# Designing a minibinder for a Bacteroidales site-specific integrase

The target is a site-specific integrase from Bacteroidales, possibly a single domain of it.

Target sequence: MNNELKVSFYIKREKSVTNACGIYPVIGKIIVGGTLAQFSSKLKVDERLWDVKSGRATGKSRQAVELNRAINRINLAIHASYKDILKRTGKVTAVEVKNAFQGVATAQTTVIALFEEMMRDFKARTGIDRAESTYKQYEVLHDQLKDFLKIQYHASDIPFTELDLPFIESLDFYFRVRRKMKARTVKSRLVLFNKVVLLG

Starting binder sequence: SEAKKIAKEFKEDLEDYEDPSTAVQLFILKMLVQPNIKELYKLAKEVVSKSSKFSKKEKKEIEEMLKEALKKKLQ

Nothing here is measured: every structure and every effect on binding is a prediction.

## Design 1

How does the starting binder respond to Y17M + T22Q + L29W, which alters a loop and helix 2?

Result: Predicted affinity decreases sharply, and the starting binder remains the current lead. Originally, binder Tyr17 rests on target Arg176, Thr22 hydrogen-bonds to the backbone of target Ala183, and Leu29 meets target Ile168, Leu190, Phe193 and Asn194. The variant cannot be placed reliably on the target. Tryptophan may be too bulky, but any of these replacements could be responsible.

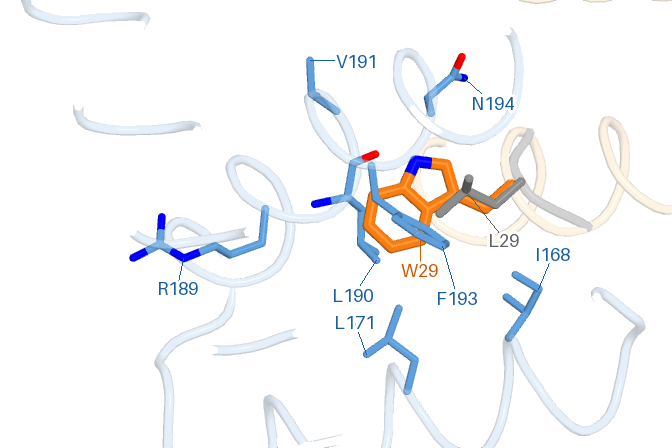
L29W laid onto the earlier pose near target Ile168, Leu190, Phe193 and Asn194, with the old side chain gray, the new one orange and target residues blue. In every panel, a dashed line is a polar contact in that particular model; the text goes by what most predictions agree on, which may be fewer bonds.

## Design 2

What happens when L29A alone shortens that helix 2 side chain?

Result: Predicted affinity increases greatly, making this the current lead. Binder Ala29 touches only target Ile168, but binder Gln25 now hydrogen-bonds to target Asn194 through both backbone and side chain, and binder Ile28 settles against the same residue. Lost are the hydrogen bond from binder Ser21 to target Lys187 and the salt bridge from binder Lys30 to target Glu169. The small alanine probably lets the helix seat better against Asn194.

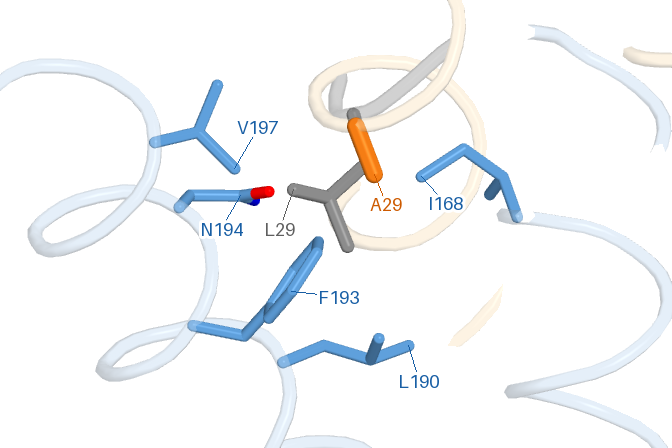
L29A beside target Ile168, Leu190, Phe193 and Asn194.

## Design 3

With Ala29 carried forward, what does Y17H + D19L + T22I do to the loop and early helix 2?

Result: The design ranks far lower and is dropped. In the lead, binder Tyr17 contacts target Arg176, and binder Asp19 grazes target Ala183 and Arg184. No dependable binding mode emerges for the variant. Isoleucine lacks the hydroxyl of binder Thr22, so losing the hydrogen bond to target Ala183 is one possible cause.

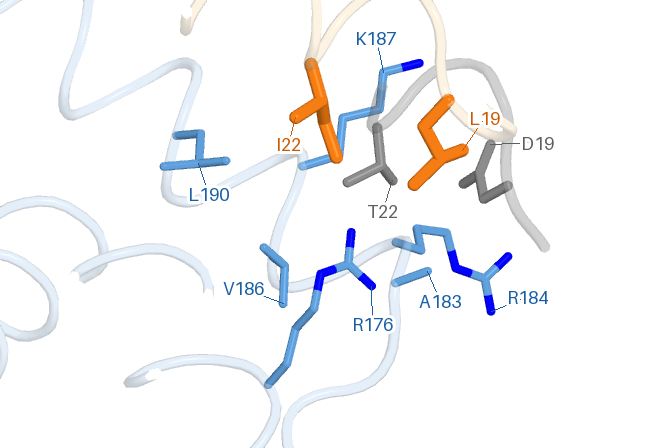
T22I and D19L with target Ala183, Arg184, Val186 and Lys187.

## Design 4

Does K72L, exchanging a charge for a hydrophobic group in helix 4, make a difference?

Result: It is predicted to be neutral and is not kept. Binder Leu72 lies against target Leu198 just as Lys72 does, suggesting that lysine's hydrocarbon stem already supplies what this contact needs.

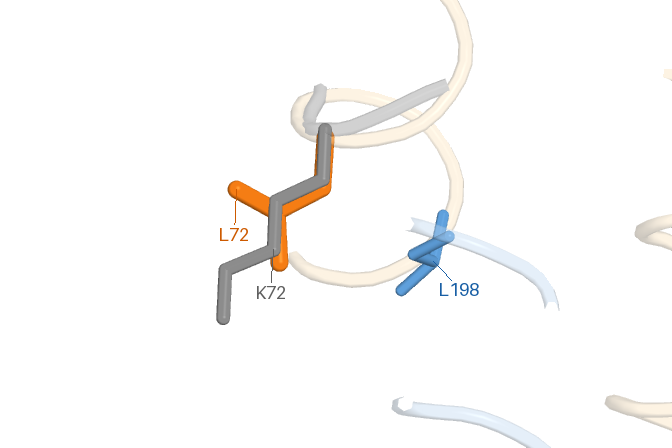
K72L next to target Leu198.

## Design 5

What comes of adding a carbon at the end of helix 2 with V33I?

Result: The ranking hardly moves, so the lead keeps valine. Binder Ile33 retains valine's contacts with target Leu163, Asp164 and Ile168 and adds target Leu165. The backbone of binder Ala29 gains a hydrogen bond to target Asn194, and binder Lys30 regains its salt bridge to target Glu169. Extra contacts need not raise predicted affinity.

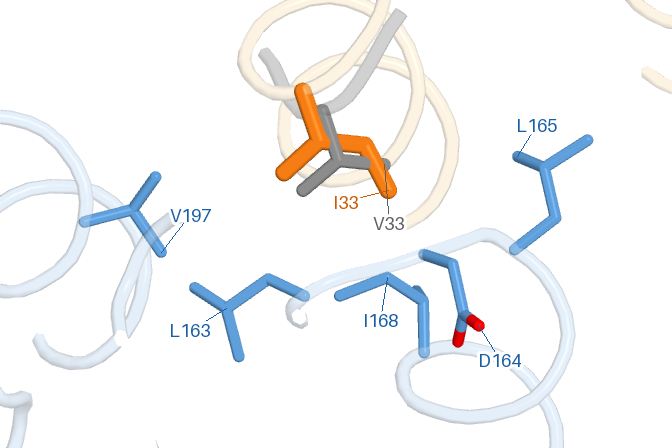
V33I among target Leu163, Asp164, Leu165 and Ile168.

## Design 6

How does removing a methyl group from helix 3 with A44G fare?

Result: Predicted affinity is essentially unchanged, and the lead stands. Neither alanine nor glycine at binder position 44 makes lasting contact with the target, which probably explains the indifference.

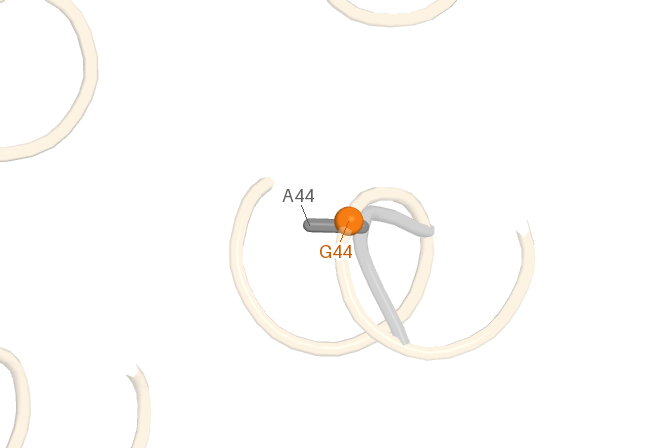
A44G, with no target residue near enough to draw.

## Design 7

What if A29T puts a branched, hydroxyl-bearing side chain in helix 2?

Result: The calculation disfavors it, so alanine stays. Binder Thr29 reaches beyond target Ile168 to Phe193 and hydrogen-bonds to target Asn194, while binder Ser21 and Gln25 gain contacts with target Lys187. However, binder Gln25 and Ile28 lose their hold on Asn194. As with leucine, a side chain larger than alanine seems to make its own contacts at its neighbors' expense.

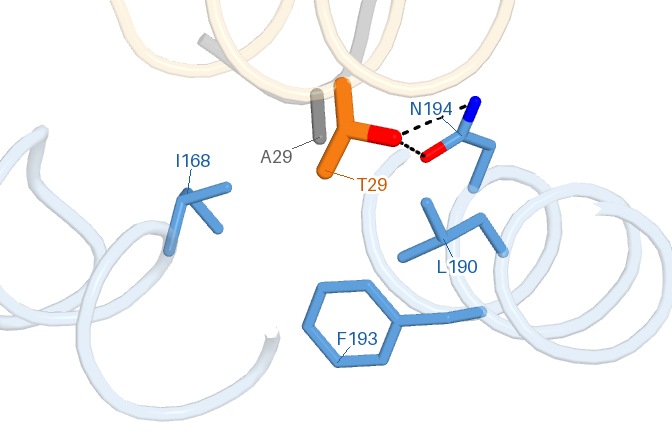
A29T facing target Ile168, Leu190, Phe193 and Asn194.

## Design 8

How does T22E + K30M + K73E, which makes helices 2 and 4 more negative, compare with the lead?

Result: It is predicted to be strongly deleterious and is set aside. In the lead, binder Thr22 bonds to target Ala183, Lys30 lies along target Leu165 and Ile168, and Lys73 touches target Leu198. The variant's placement is too uncertain to read contacts from. Repulsion from target Glu169 and Asp172 is plausible, though no single replacement can be blamed.

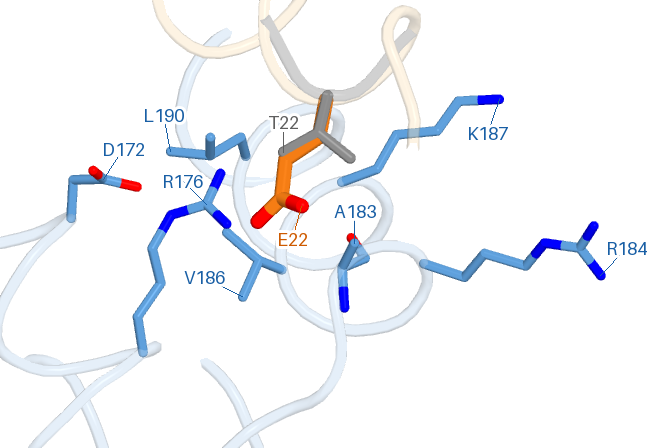
T22E overlaid on the earlier pose, near target Asp172, Ala183, Val186 and Lys187.

## Design 9

What follows from reshaping the start of helix 2 with S21Y + T22Q + Q25S?

Result: Predicted affinity decreases steeply, leaving the lead in place. Binder Tyr21 touches target Lys187 as serine does, but binder Gln22 lacks threonine's hydrogen bond to target Ala183. Binder Ser25 keeps the backbone bond to target Asn194 while losing the side-chain bond and the contact with target Val191, presumably for lack of reach. Binder Tyr17 also leaves target Arg176. Any of these losses may contribute.

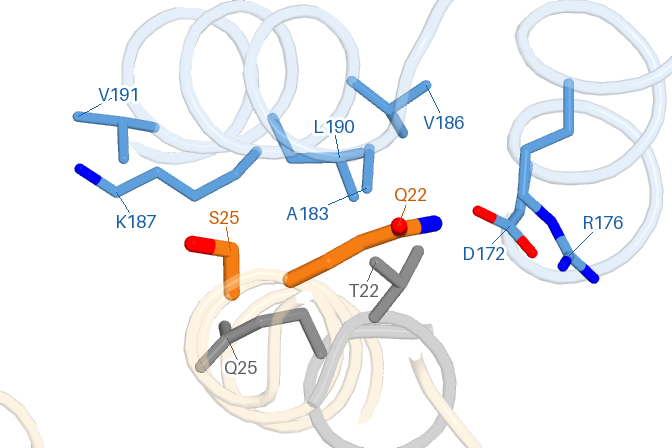
T22Q and Q25S with target Ala183, Val186, Lys187, Leu190 and Val191.

## Design 10

Where does L26G + L32Y + Q34T, in helix 2 and the following loop, rank?

Result: It ranks far lower and goes no further. In the lead, binder Leu26 presses against target Asp172 and Leu190, Leu32 covers target Asn194, Val197 and Leu198, and Gln34 brushes target Leu165. The variant yields no trustworthy complex. Glycine removes packing and can loosen a helix, while tyrosine may crowd its site, but their effects cannot be separated.

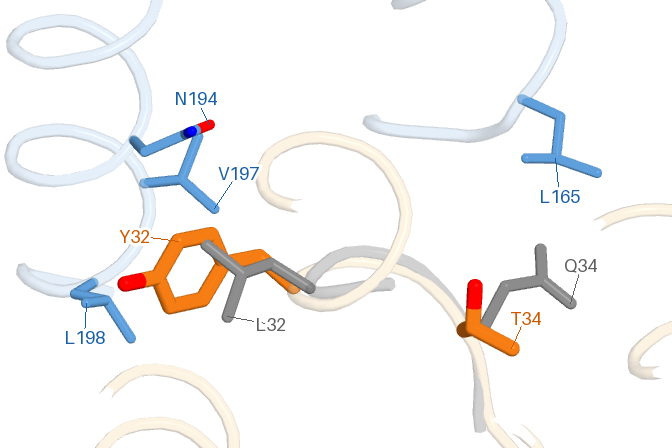
L32Y and Q34T superimposed on the earlier pose, with target Leu165, Asn194, Val197 and Leu198.

## Design 11

What does Q34S, a shorter polar residue in that loop, do alone?

Result: The predicted effect is neutral, and glutamine stays. Binder Ser34 gives up the faint contact with target Leu165, which binder Val33 now touches. The glutamine side chain appears to contribute little.

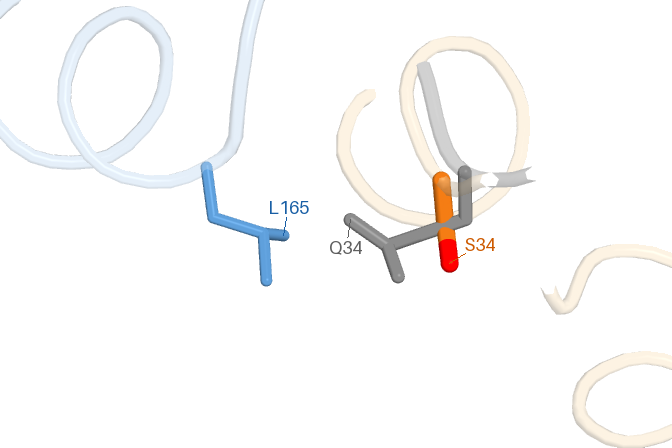
Q34S near target Leu165.

## Design 12

How does the calculation treat K30W, an aromatic replacement in helix 2?

Result: It is heavily disfavored and is discarded. Binder Lys30 stretches along target Leu165 and Ile168, whereas the tryptophan variant has no well-defined position on the target. A rigid ring system may not fit where a flexible chain does, and it also removes a positive charge near target Glu169.

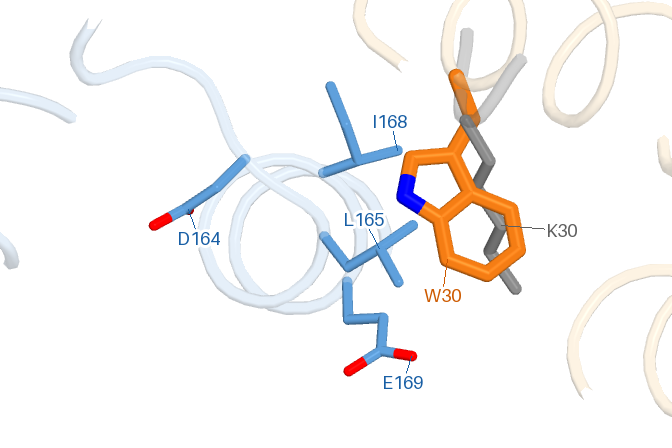
K30W laid onto the earlier pose beside target Asp164, Leu165, Ile168 and Glu169.

## Design 13

What is the effect of Y17W + A29L + L32M, spanning the loop and helix 2?

Result: Predicted affinity decreases greatly, so none is adopted. Binder Trp17 still meets target Arg176, but binder Met32 only skims target Asn194 and Leu198, where leucine sits firmly. Binder Leu29 recovers its original contacts, and the Lys30 salt bridge to target Glu169 returns, yet binder Gln25 and Ile28 again lose target Asn194. This fits a need for a small residue at position 29, although the other replacements may share the cost.

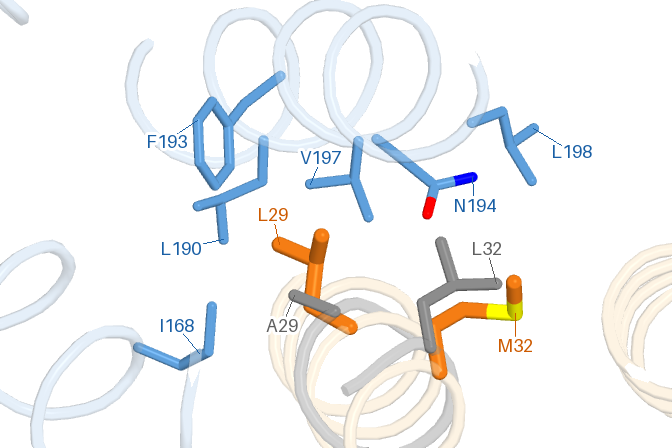
A29L and L32M against target Ile168, Leu190, Phe193, Asn194, Val197 and Leu198.

## Design 14

What happens when V33N places an amide at the end of helix 2?

Result: The design ranks far below the current lead and is dropped. Binder Val33 nestles against target Leu163, Asp164 and Ile168; with asparagine, the binding geometry becomes uncertain. Since isoleucine is tolerated, the likely problem is burying a polar group against a largely nonpolar patch.

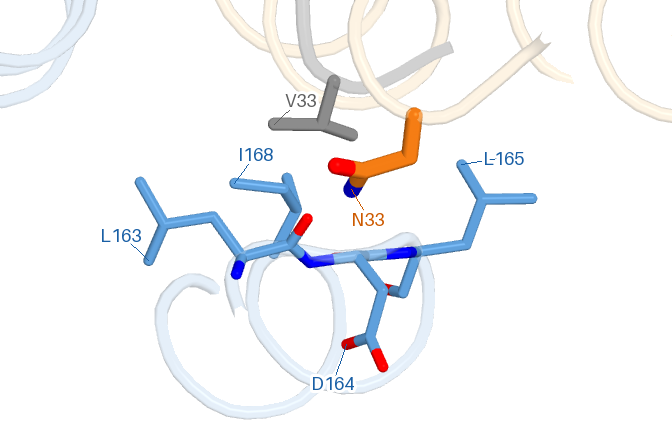
V33N overlaid on the earlier pose among target Leu163, Asp164, Leu165 and Ile168.

## Design 15

And what of L32N, one position earlier in the helix?

Result: It is predicted to be highly deleterious, so leucine remains. Binder Leu32 spans target Asn194, Val197 and Leu198, and the variant cannot be docked with confidence. Asparagine has a similar shape but is polar, suggesting that hydrophobic contact is what matters here.

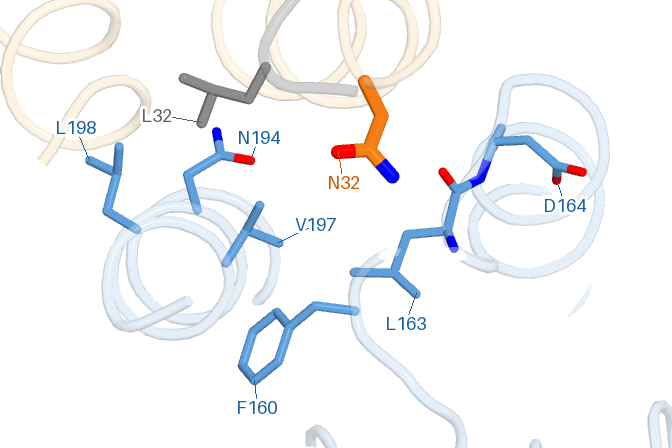
L32N superimposed on the earlier pose near target Asn194, Val197 and Leu198.

## Design 16

How does I28Y, which brings a phenol ring to helix 2, fare?

Result: Predicted affinity decreases sharply, and the lead is unchanged. Binder Ile28 leans on target Asn194, while the tyrosine variant finds no convincing placement. The ring might disturb the seating of the helix, but the contacts alone do not explain so large an effect.

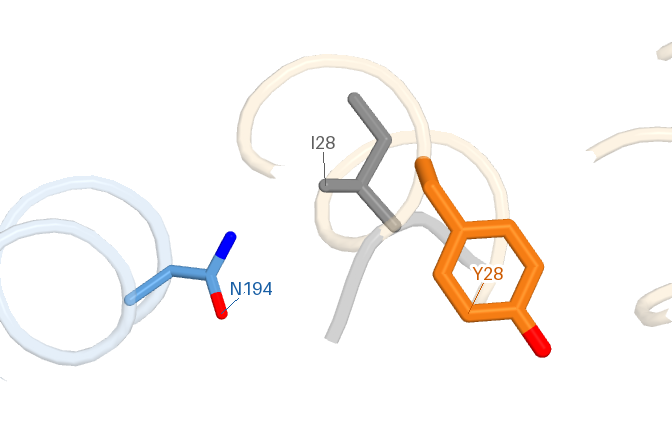
I28Y beside target Asn194.

## Design 17

What does T22W do on its own, early in helix 2?

Result: It ranks lower and is not carried forward. Binder Thr22 hydrogen-bonds to the backbone of target Ala183 and touches target Val186 and Lys187. Trp22 instead bonds to target Asp172 and contacts target Arg176, Ala183 and Val186, while binder Tyr17 loses Arg176. The new interactions apparently do not repay those given up.

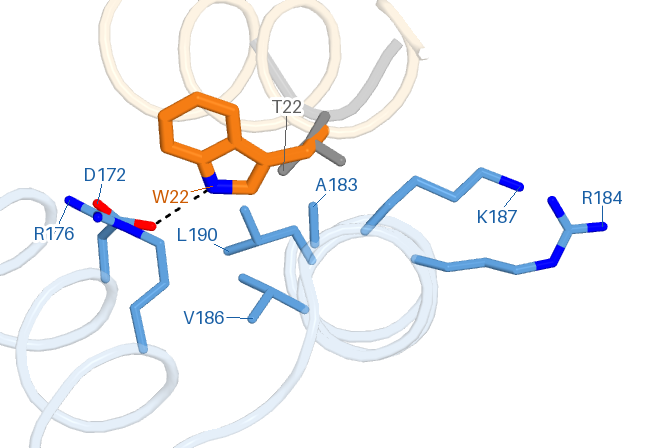
T22W with target Asp172, Arg176, Ala183, Val186 and Lys187.

## Design 18

How does Y17K + V33I + I62V, spread over the loop and helices 2 and 4, compare?

Result: The calculation favors it, and it becomes the current lead. Binder Ile33 contacts target Leu163, Asp164 and Leu165, giving up valine's contact with target Ile168. Binder Ala29 gains target Phe193 and a backbone hydrogen bond to target Asn194, and binder Lys30 pairs with target Glu169 again. Binder position 62 makes no lasting target contact before or after, and binder Lys17 trades tyrosine's packing for a like charge near target Arg176. V33I alone is neutral despite similar gains, so the contacts do not explain the improvement, and credit goes to the combination.

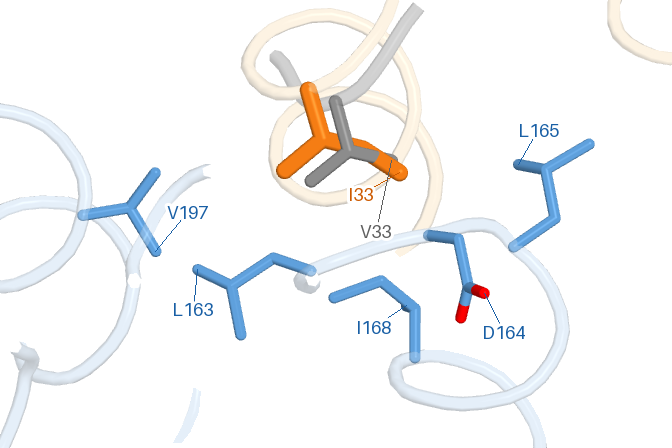
V33I with target Leu163, Asp164, Leu165, Ile168 and Val197.

## The final design and what the target wants

Design 18 is the overall best. It carries Y17K + L29A + V33I + I62V, ranks far higher than the start and has a confidently predicted interface.

Final binder sequence: SEAKKIAKEFKEDLEDKEDPSTAVQLFIAKMLIQPNIKELYKLAKEVVSKSSKFSKKEKKEVEEMLKEALKKKLQ

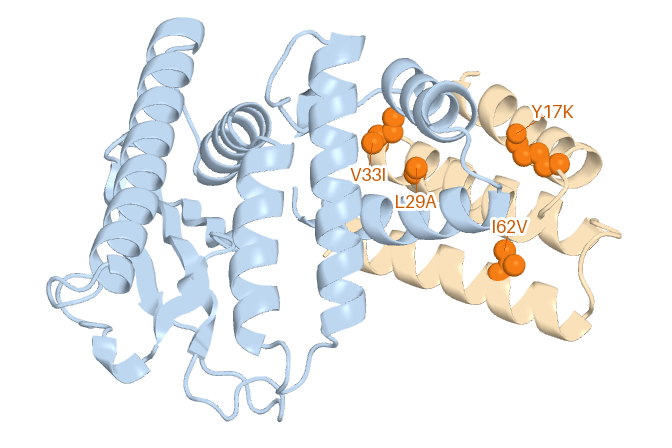
The whole final complex, with the target pale blue, the binder pale orange and side chains that differ from the start as orange spheres.

The predictions favor a binder whose helix 2 lies closely along the largely hydrophobic surface formed by target Leu165, Ile168, Leu190, Phe193, Val197 and Leu198. The clearest preference is for a small residue at binder position 29: alanine outranks threonine and leucine, apparently by letting binder Gln25 and Ile28 engage target Asn194.

Around it, the favored binder has aliphatic side chains: Ile28, Leu32, and valine or isoleucine at 33. It keeps Thr22 for the backbone of target Ala183 and a flexible Lys30 near target Glu169. Binder Gln25 and Leu26 also carry contacts, though they are replaced only in combinations. Binder positions 34, 44 and 72 tolerate the single replacements tried, and position 17 need not be aromatic.

The predictions argue against large aromatic rings at binder positions 22, 28 and 30, polar asparagine at 32 or 33, and added bulk at 29, even when the larger residue itself touches more of the target.